# Shaping a minibinder against a GntR-family regulatory protein

A lone tryptophan sits beside a run of methionines on the helical surface of the target, a GntR-family regulatory protein from Pseudomonadota.

Target sequence: MGTQFLQPRALCEAIADRVRERILCYDLKPGEAVNEGELAQAYGVSRTPVREALKLLHHEGLLTAHPRRGMTVTVLSEPQLAEAVQLHHLLCAYAHQHGVPSVAASWNSMLNRMLEMTERRLQLGYGPEFRHRLQAIPSQ

Starting 65-residue minibinder: DDEKAEKYIKKLEKEAKKSGKKTKKAEILLRHFKEFLRYRAELGEDNEENFEDALDLYKDIIKNV

Predicted complex (target, then binder):
Amino acid sequence: MGTQFLQPRALCEAIADRVRERILCYDLKPGEAVNEGELAQAYGVSRTPVREALKLLHHEGLLTAHPRRGMTVTVLSEPQLAEAVQLHHLLCAYAHQHGVPSVAASWNSMLNRMLEMTERRLQLGYGPEFRHRLQAIPSQ
Amino acid sequence: DDEKAEKYIKKLEKEAKKSGKKTKKAEILLRHFKEFLRYRAELGEDNEENFEDALDLYKDIIKNV
């Protein structure tokens, strides 16, 4: 119970949420370096929760790790974006077959998690206007 | 736990083979479900119930691919 009393996980998640929003709104643009020290200074925290937050974003695919450059905002290729569109379309088509998307928590949670992950990837690739583009993409 | 993810990845591959579907959409679906399971395992979110739910979701979607 020792270090849990500092609640470093909650702080780490809060930092990740803030950085994620900056990535998805292009405050931090694809290819841009993300610096631990600068974030720690800006947020008034130590480097440790910042480092853990960046690891979370790396696992989400929003940051790419480099051996000597550290972390940069992921750059998605045209084929990767095309695949994300195809996946999003498949998931949306499935959701529509099952009616209004307010169904059982655990099963809906899995579909929603995959949709969320796919939508983040699309927003990263197309920028903040991706939702208007998704609405224009045929679900059939 | 990487072992759980690989167990369910093998189950996904079995279901893909059973479907007989070799379309581009089927390939995309399988690859992304495998990536999703690995991602959840790396986050420590490798509850077997969640992996079963993902497998069940894959089975339902592949029917109409």
């Amino acid at each position: 119970m020792g270090t849990q009393f500092l609640q470093p996980r909650a702080l780490c998640e809060a930092i990740a949420d803030r950085v994620r929003e900056r990535i998805l709104c292009y405050d931090l643009k694809p290819g841009e370096a993300v610096n631990e020290g600068e974030l720690a200074q800006a947020y008034g925290v130590s480097r440790t929760p910042v480092r853990e937050a960046l690891k979370l974003l790396h696992h989400e695919g929003l940051l790419t790790a480099h051996p000597r450059r550290g972390m940069t905002v992921t750059v998605l290729s045209e084929p990767q974006l095309a695949e994300a569109v195809q996946l999003h379309h498949l998931l949306c088509a499935y959701a529509h077959q099952h009616g209004v998307p307010s169904v059982a928590a655990s099963w809906n949670s899995m579909l929603n998690r995959m949709l969320e992950m796919t939508e983040r990837r699309l927003q990263l690739g197309y920028g903040p206007e991706f939702r208007h583009r998704l609405q224009a993409i045929p679900s059939q | 736990d990487d072992e759980k993810a690989e167990k369910y990845i093998k189950k996904l591959e079995k279901e893909a083979k059973k479907s007989g579907k070799k379309t581009k959409k089927a390939e995309i679906l399988l690859r992304h479900f495998k990536e999703f399971l690995r991602y959840r395992a790396e986050l420590g979110e490798d509850n077997e119930e969640n992996f079963e739910d993902a497998l069940d979701l894959y089975k339902d979607i592949i029917k109409n691919v």

All structures and outcomes here are computed rather than measured, with each verdict drawn from an assessment of the modelled interface.

Initially, binder helix 2 spans the site from target Leu90 to His59, while helix 3 rests against target Tyr94 and Met110. Each variant is compared with the parent sequence, meaning the best design so far, and only substitutions predicted to be beneficial carry forward.

## p.Tyr39Gln

Can glutamine replace this helix 2 tyrosine?

Prediction: The substitution is expected to be strongly deleterious. Binder Tyr39 lies against target His59, Glu60 and Met117, whereas the variant cannot be placed reliably on the target. Glutamine probably lacks the broad ring surface this spot needs.

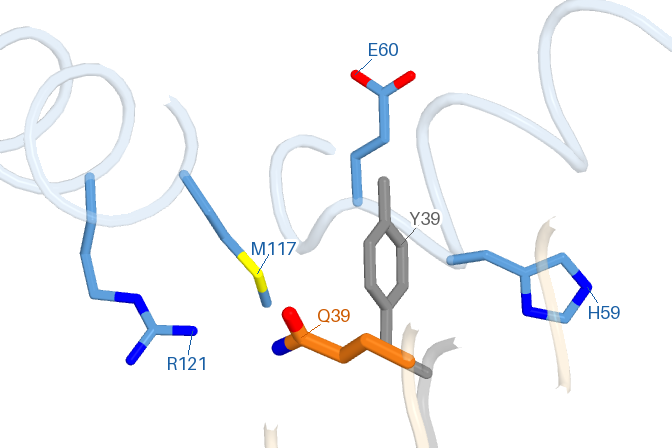
p.Tyr39Gln laid onto the parent's pose, with the old side chain gray, the new one orange, and target His59, Glu60, Met117 and Arg121 blue. Each close-up shows one of several predicted models, with close polar atoms joined by dashes; the text counts only contacts that most of the models share.

## p.Asp53Met

What happens when a helix 3 aspartate becomes methionine?

Prediction: A strongly deleterious effect is predicted. Binder Asp53 touches target Met110, but methionine finds no lasting partner. The binder shifts, losing its Phe36 contact with target Arg113 and its Asn64 hydrogen bond to target Gln97. A hydrophobic neighbor apparently does not guarantee a fit for a longer, greasier residue.

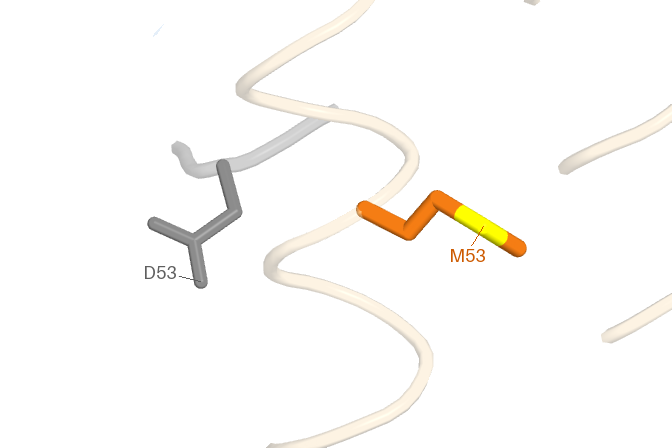
p.Asp53Met, with the parent laid onto the new pose and no target residue near enough to draw.

## p.Asp60Ile

How does isoleucine fare farther along helix 3?

Prediction: It is predicted to be strongly deleterious. Binder Asp60 hydrogen-bonds to target Tyr94; isoleucine touches that ring and target Trp107 but cannot keep the bond. Contacts from binder Phe36 to target Met117 and the binder Glu42 hydrogen bond to target His59 also go. The added packing seems poor compensation.

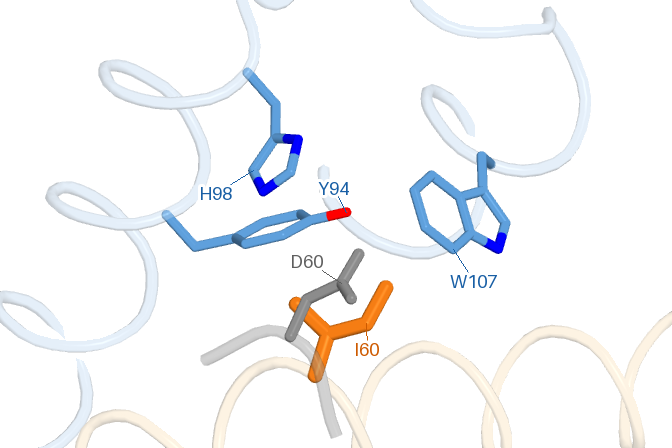
p.Asp60Ile with target Tyr94, His98 and Trp107.

## p.Glu42Arg

Does reversing a charge late in helix 2 matter?

Prediction: The reversal is predicted to be neutral. Arginine gives up glutamate's hydrogen bond to target His59 but still leans on that residue, suggesting that neither the bond nor the sign of the charge is decisive.

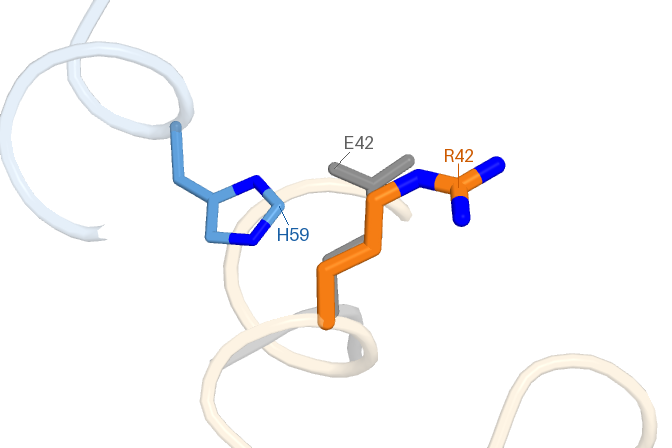
p.Glu42Arg beside target His59.

## p.Arg40Asn

What does asparagine do in place of this helix 2 arginine?

Prediction: The expected effect is neutral. Binder Arg40 puts a positive charge near target Arg113, and asparagine replaces that pairing with a hydrogen bond. The contacts do not explain why this brings no gain.

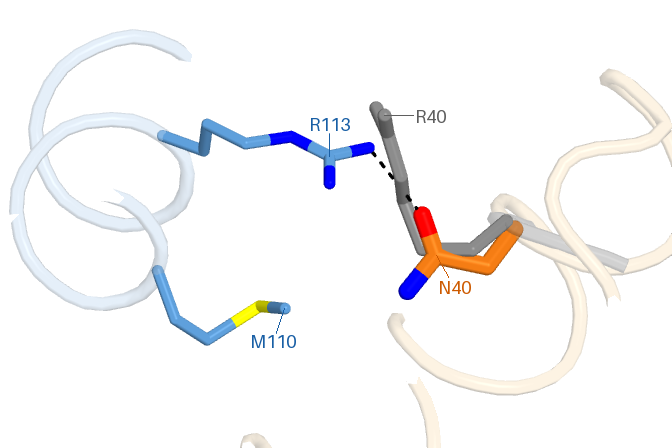
p.Arg40Asn with target Met110 and Arg113.

## p.Leu43Ile

Does side-chain branching matter near the end of helix 2?

Prediction: This swap is predicted to be neutral. Leucine touches target His59, while isoleucine meets target Leu56, and binder His32 loses its hydrogen bond to target Glu83. Similar size and hydrophobicity may make the two interchangeable.

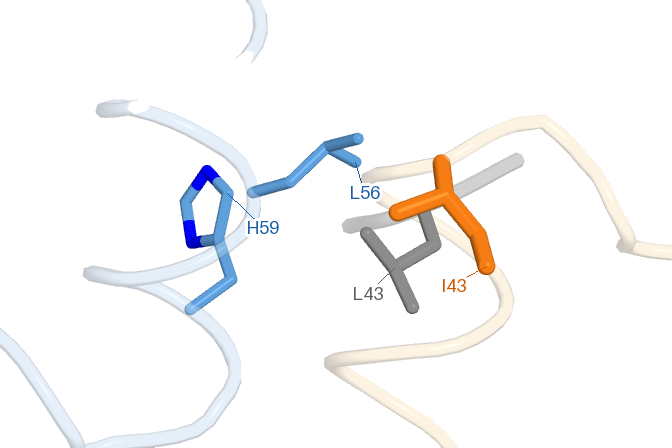
p.Leu43Ile with target Leu56 and His59.

## p.His32Arg

How does arginine compare with histidine in the middle of helix 2?

Prediction: Arginine is predicted to be strongly deleterious. Binder His32 hydrogen-bonds to target Glu83 and rests on target Leu87; with arginine, no dependable binding arrangement emerges. A long, charged side chain may be hard to accommodate beside this nonpolar surface.

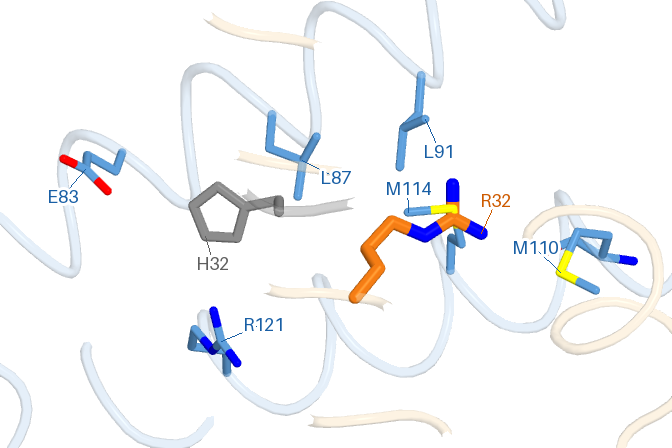
p.His32Arg laid onto the parent's pose, with target Glu83, Leu87, Leu91, Met110, Met114 and Arg121.

## p.Glu42Thr

What follows from a shorter, uncharged residue at binder position 42?

Prediction: Threonine is predicted to be beneficial, and this variant becomes the parent sequence. Glutamate engages target His59, whereas threonine nestles against target Lys55 and Leu56, with a backbone hydrogen bond to target Arg9. Binder Asp2 and Lys24 gain salt bridges to target Lys55 and Glu83, respectively, although some contacts disappear, including the binder His32 hydrogen bond to target Glu83. The smaller side chain may let helix 2 settle more comfortably.

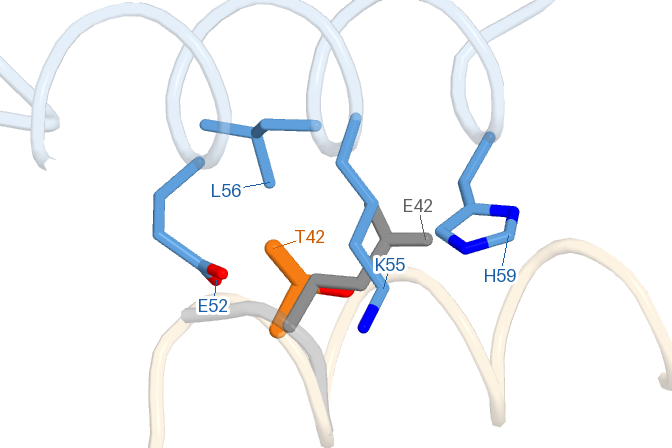
p.Glu42Thr, with the earlier binder laid onto the new pose, beside target Glu52, Lys55, Leu56 and His59.

## p.Thr42Ala

What if that position shrinks further?

Prediction: A neutral result is expected, so threonine stays. Alanine trades threonine's contacts for one with target His59, which binder Tyr39 also regains, while the binder Asp2 salt bridge is lost. Since threonine and alanine fare alike, as do the longer glutamate and arginine, small size probably matters more than the hydroxyl.

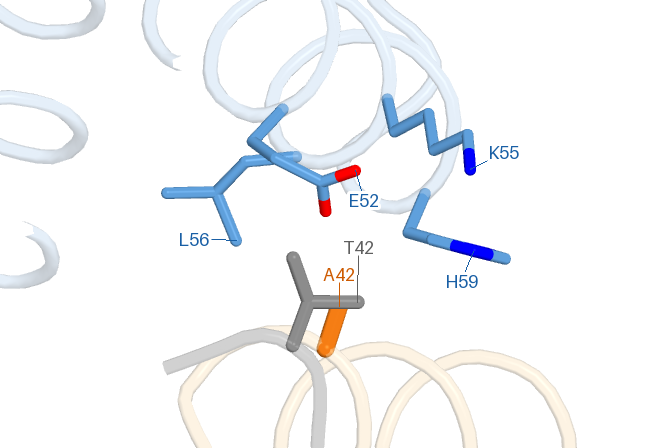
p.Thr42Ala with target Glu52, Lys55, Leu56 and His59.

## p.Leu29Val

What does trimming this helix 2 leucine do?

Prediction: The change is predicted to be neutral. Binder Leu29 only grazes target Leu87, Leu90 and Leu91. Valine sits against Leu90, and binder Leu57 recovers contact with target Leu111. Either aliphatic residue appears adequate.

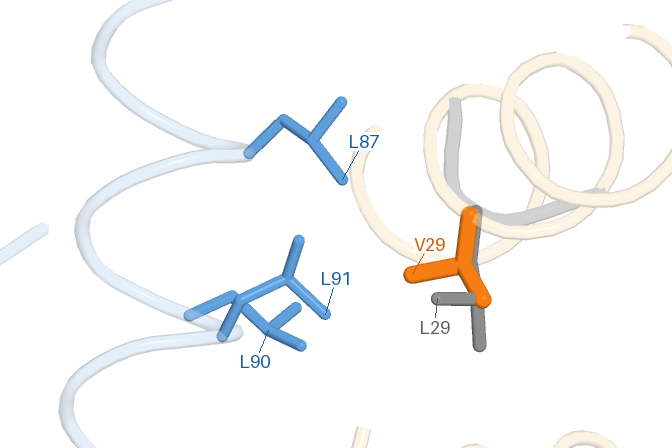
p.Leu29Val with target Leu87, Leu90 and Leu91.

## p.Asn64Tyr

How does an aromatic ring fare at the end of helix 3?

Prediction: Its predicted effect is neutral. Asparagine scarcely reaches target His98, while tyrosine lies against both His98 and target Tyr94. Extra contact so close to the binder's terminus may contribute little.

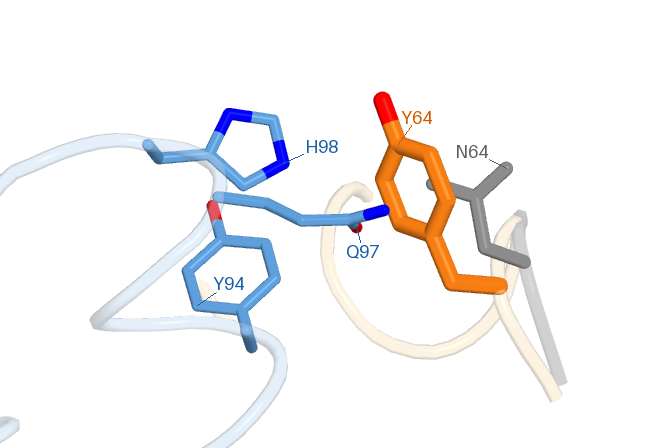
p.Asn64Tyr with target Tyr94, Gln97 and His98.

## p.Arg38Glu

Can an acidic residue stand in for this helix 2 arginine?

Prediction: Glutamate is predicted to be strongly deleterious. Binder Arg38 rests on target His59, but glutamate keeps no consistent contact. The binder moves, and its Asp2 and Lys24 salt bridges break. Arginine's reach, its charge or both may help hold the orientation.

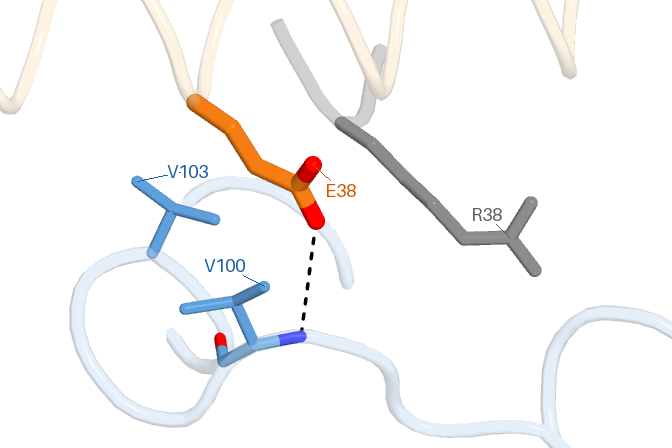
p.Arg38Glu, with the parent laid onto the new pose, and target Val100 and Val103.

## p.Leu43Asp

What happens when binder position 43 carries a negative charge?

Prediction: The variant is predicted to be deleterious. In the current parent sequence, Leu43 contacts target Glu13 and Leu56; aspartate holds neither. Despite new packing elsewhere, the binder's Asp2 and Lys24 salt bridges vanish. Aspartate offers little nonpolar surface and may be repelled by Glu13.

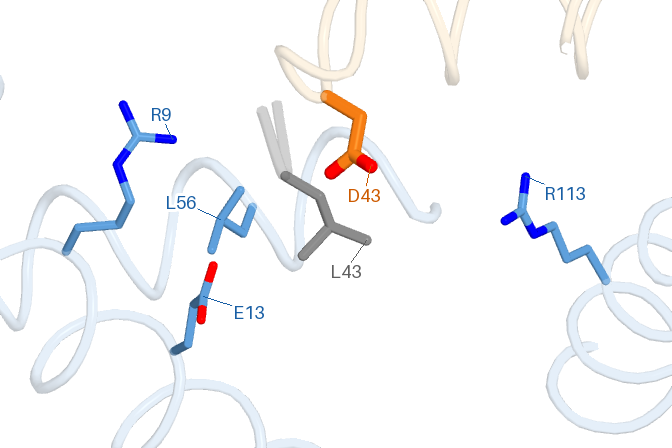
p.Leu43Asp with target Arg9, Glu13, Leu56 and Arg113.

## p.His32Phe

How does a nonpolar ring compare with histidine at binder position 32?

Prediction: A beneficial effect is predicted, and phenylalanine joins Thr42 in the parent sequence. Histidine touches target Leu87 and Met114. Phenylalanine keeps these and adds target Leu91, Met117, Thr118 and Arg121, while binder Leu57 gains target Leu111 and Met114. Together with the arginine result, this suggests a largely hydrophobic pocket that prefers an uncharged ring.

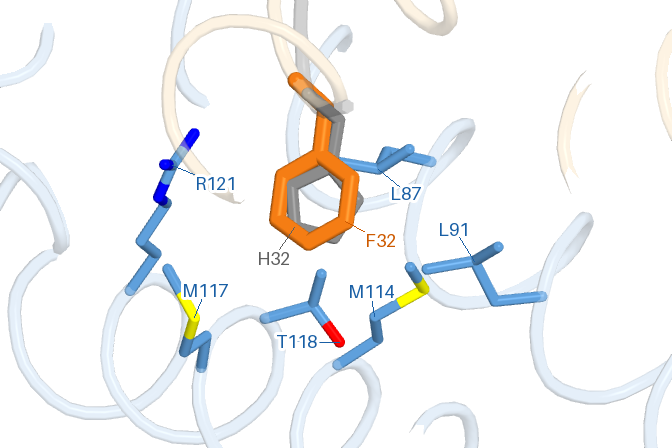
p.His32Phe with target Leu87, Leu91, Met114, Met117, Thr118 and Arg121.

## p.Arg40Glu

What comes of reversing the charge at binder position 40?

Prediction: The substitution is predicted to be neutral. Arginine now just brushes target Met110, whereas glutamate forms a salt bridge with target Arg113. Binder Asp56 gains contact with target Trp107, and binder Phe32 loses target Arg121. As with asparagine, an attractive polar pairing here seems to count for little.

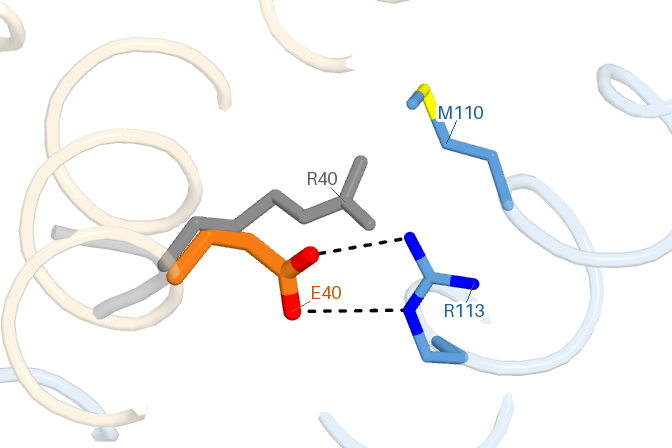
p.Arg40Glu with target Met110 and Arg113.

## p.Leu43Phe

How does a larger hydrophobic residue fare at binder position 43?

Prediction: Phenylalanine is expected to be deleterious. It retains leucine's contact with target Leu56 but loses target Glu13 and a backbone hydrogen bond to target Arg9. With isoleucine tolerated earlier and aspartate disfavored, the position appears to suit a medium-sized aliphatic side chain.

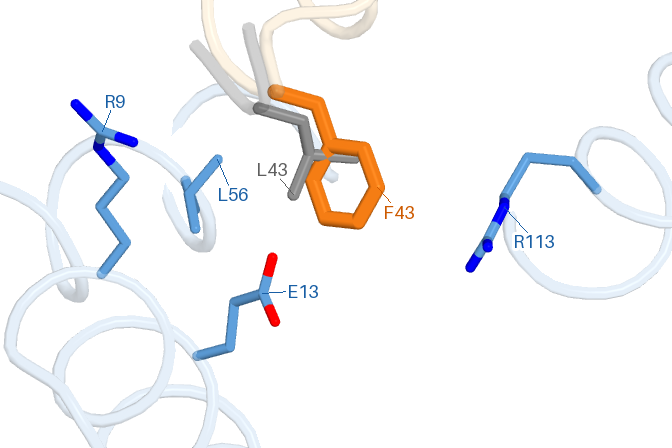
p.Leu43Phe with target Arg9, Glu13, Leu56 and Arg113.

## p.His32Phe + p.Glu42Thr

The best design overall combines these substitutions. Its interface is confidently modelled and predicted to be far better than the starting one.

Final sequence: DDEKAEKYIKKLEKEAKKSGKKTKKAEILLRFFKEFLRYRATLGEDNEENFEDALDLYKDIIKNV

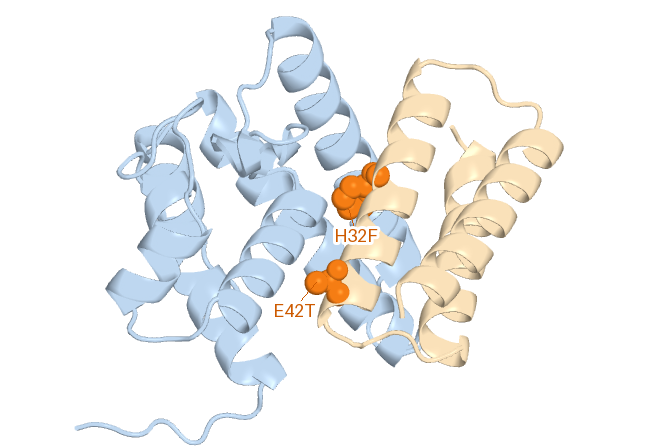
The final complex, with the target pale blue, the binder pale orange and the side chains of p.His32Phe + p.Glu42Thr as orange spheres.

## What this target wants from a binder

The predictions favor an aromatic core on binder helix 2: Phe32 among the target's leucines and methionines, Phe33 and Phe36 against target Met114, and Tyr39 reaching target Glu60 and Met117. Nearby, they favor keeping binder Arg38, a small residue at 42 and a leucine-sized aliphatic residue at 43.

On helix 3, binder Leu57 supplies hydrophobic packing, while Asp53 and Asp60 hydrogen-bond to target Ser106 and Tyr94, respectively. Modelled salt bridges link binder Lys24 and Arg31 to target Glu83, binder Glu35 to target Arg121, and binder Glu45 to target Arg113.

The predictions disfavor arginine at binder position 32, glutamate at 38, glutamine at 39, aspartate or phenylalanine at 43, and the hydrophobic replacements tried at 53 and 60. Positions 29, 40 and 64 tolerate the tested changes without gain, so a new contact alone is no reason to expect tighter binding.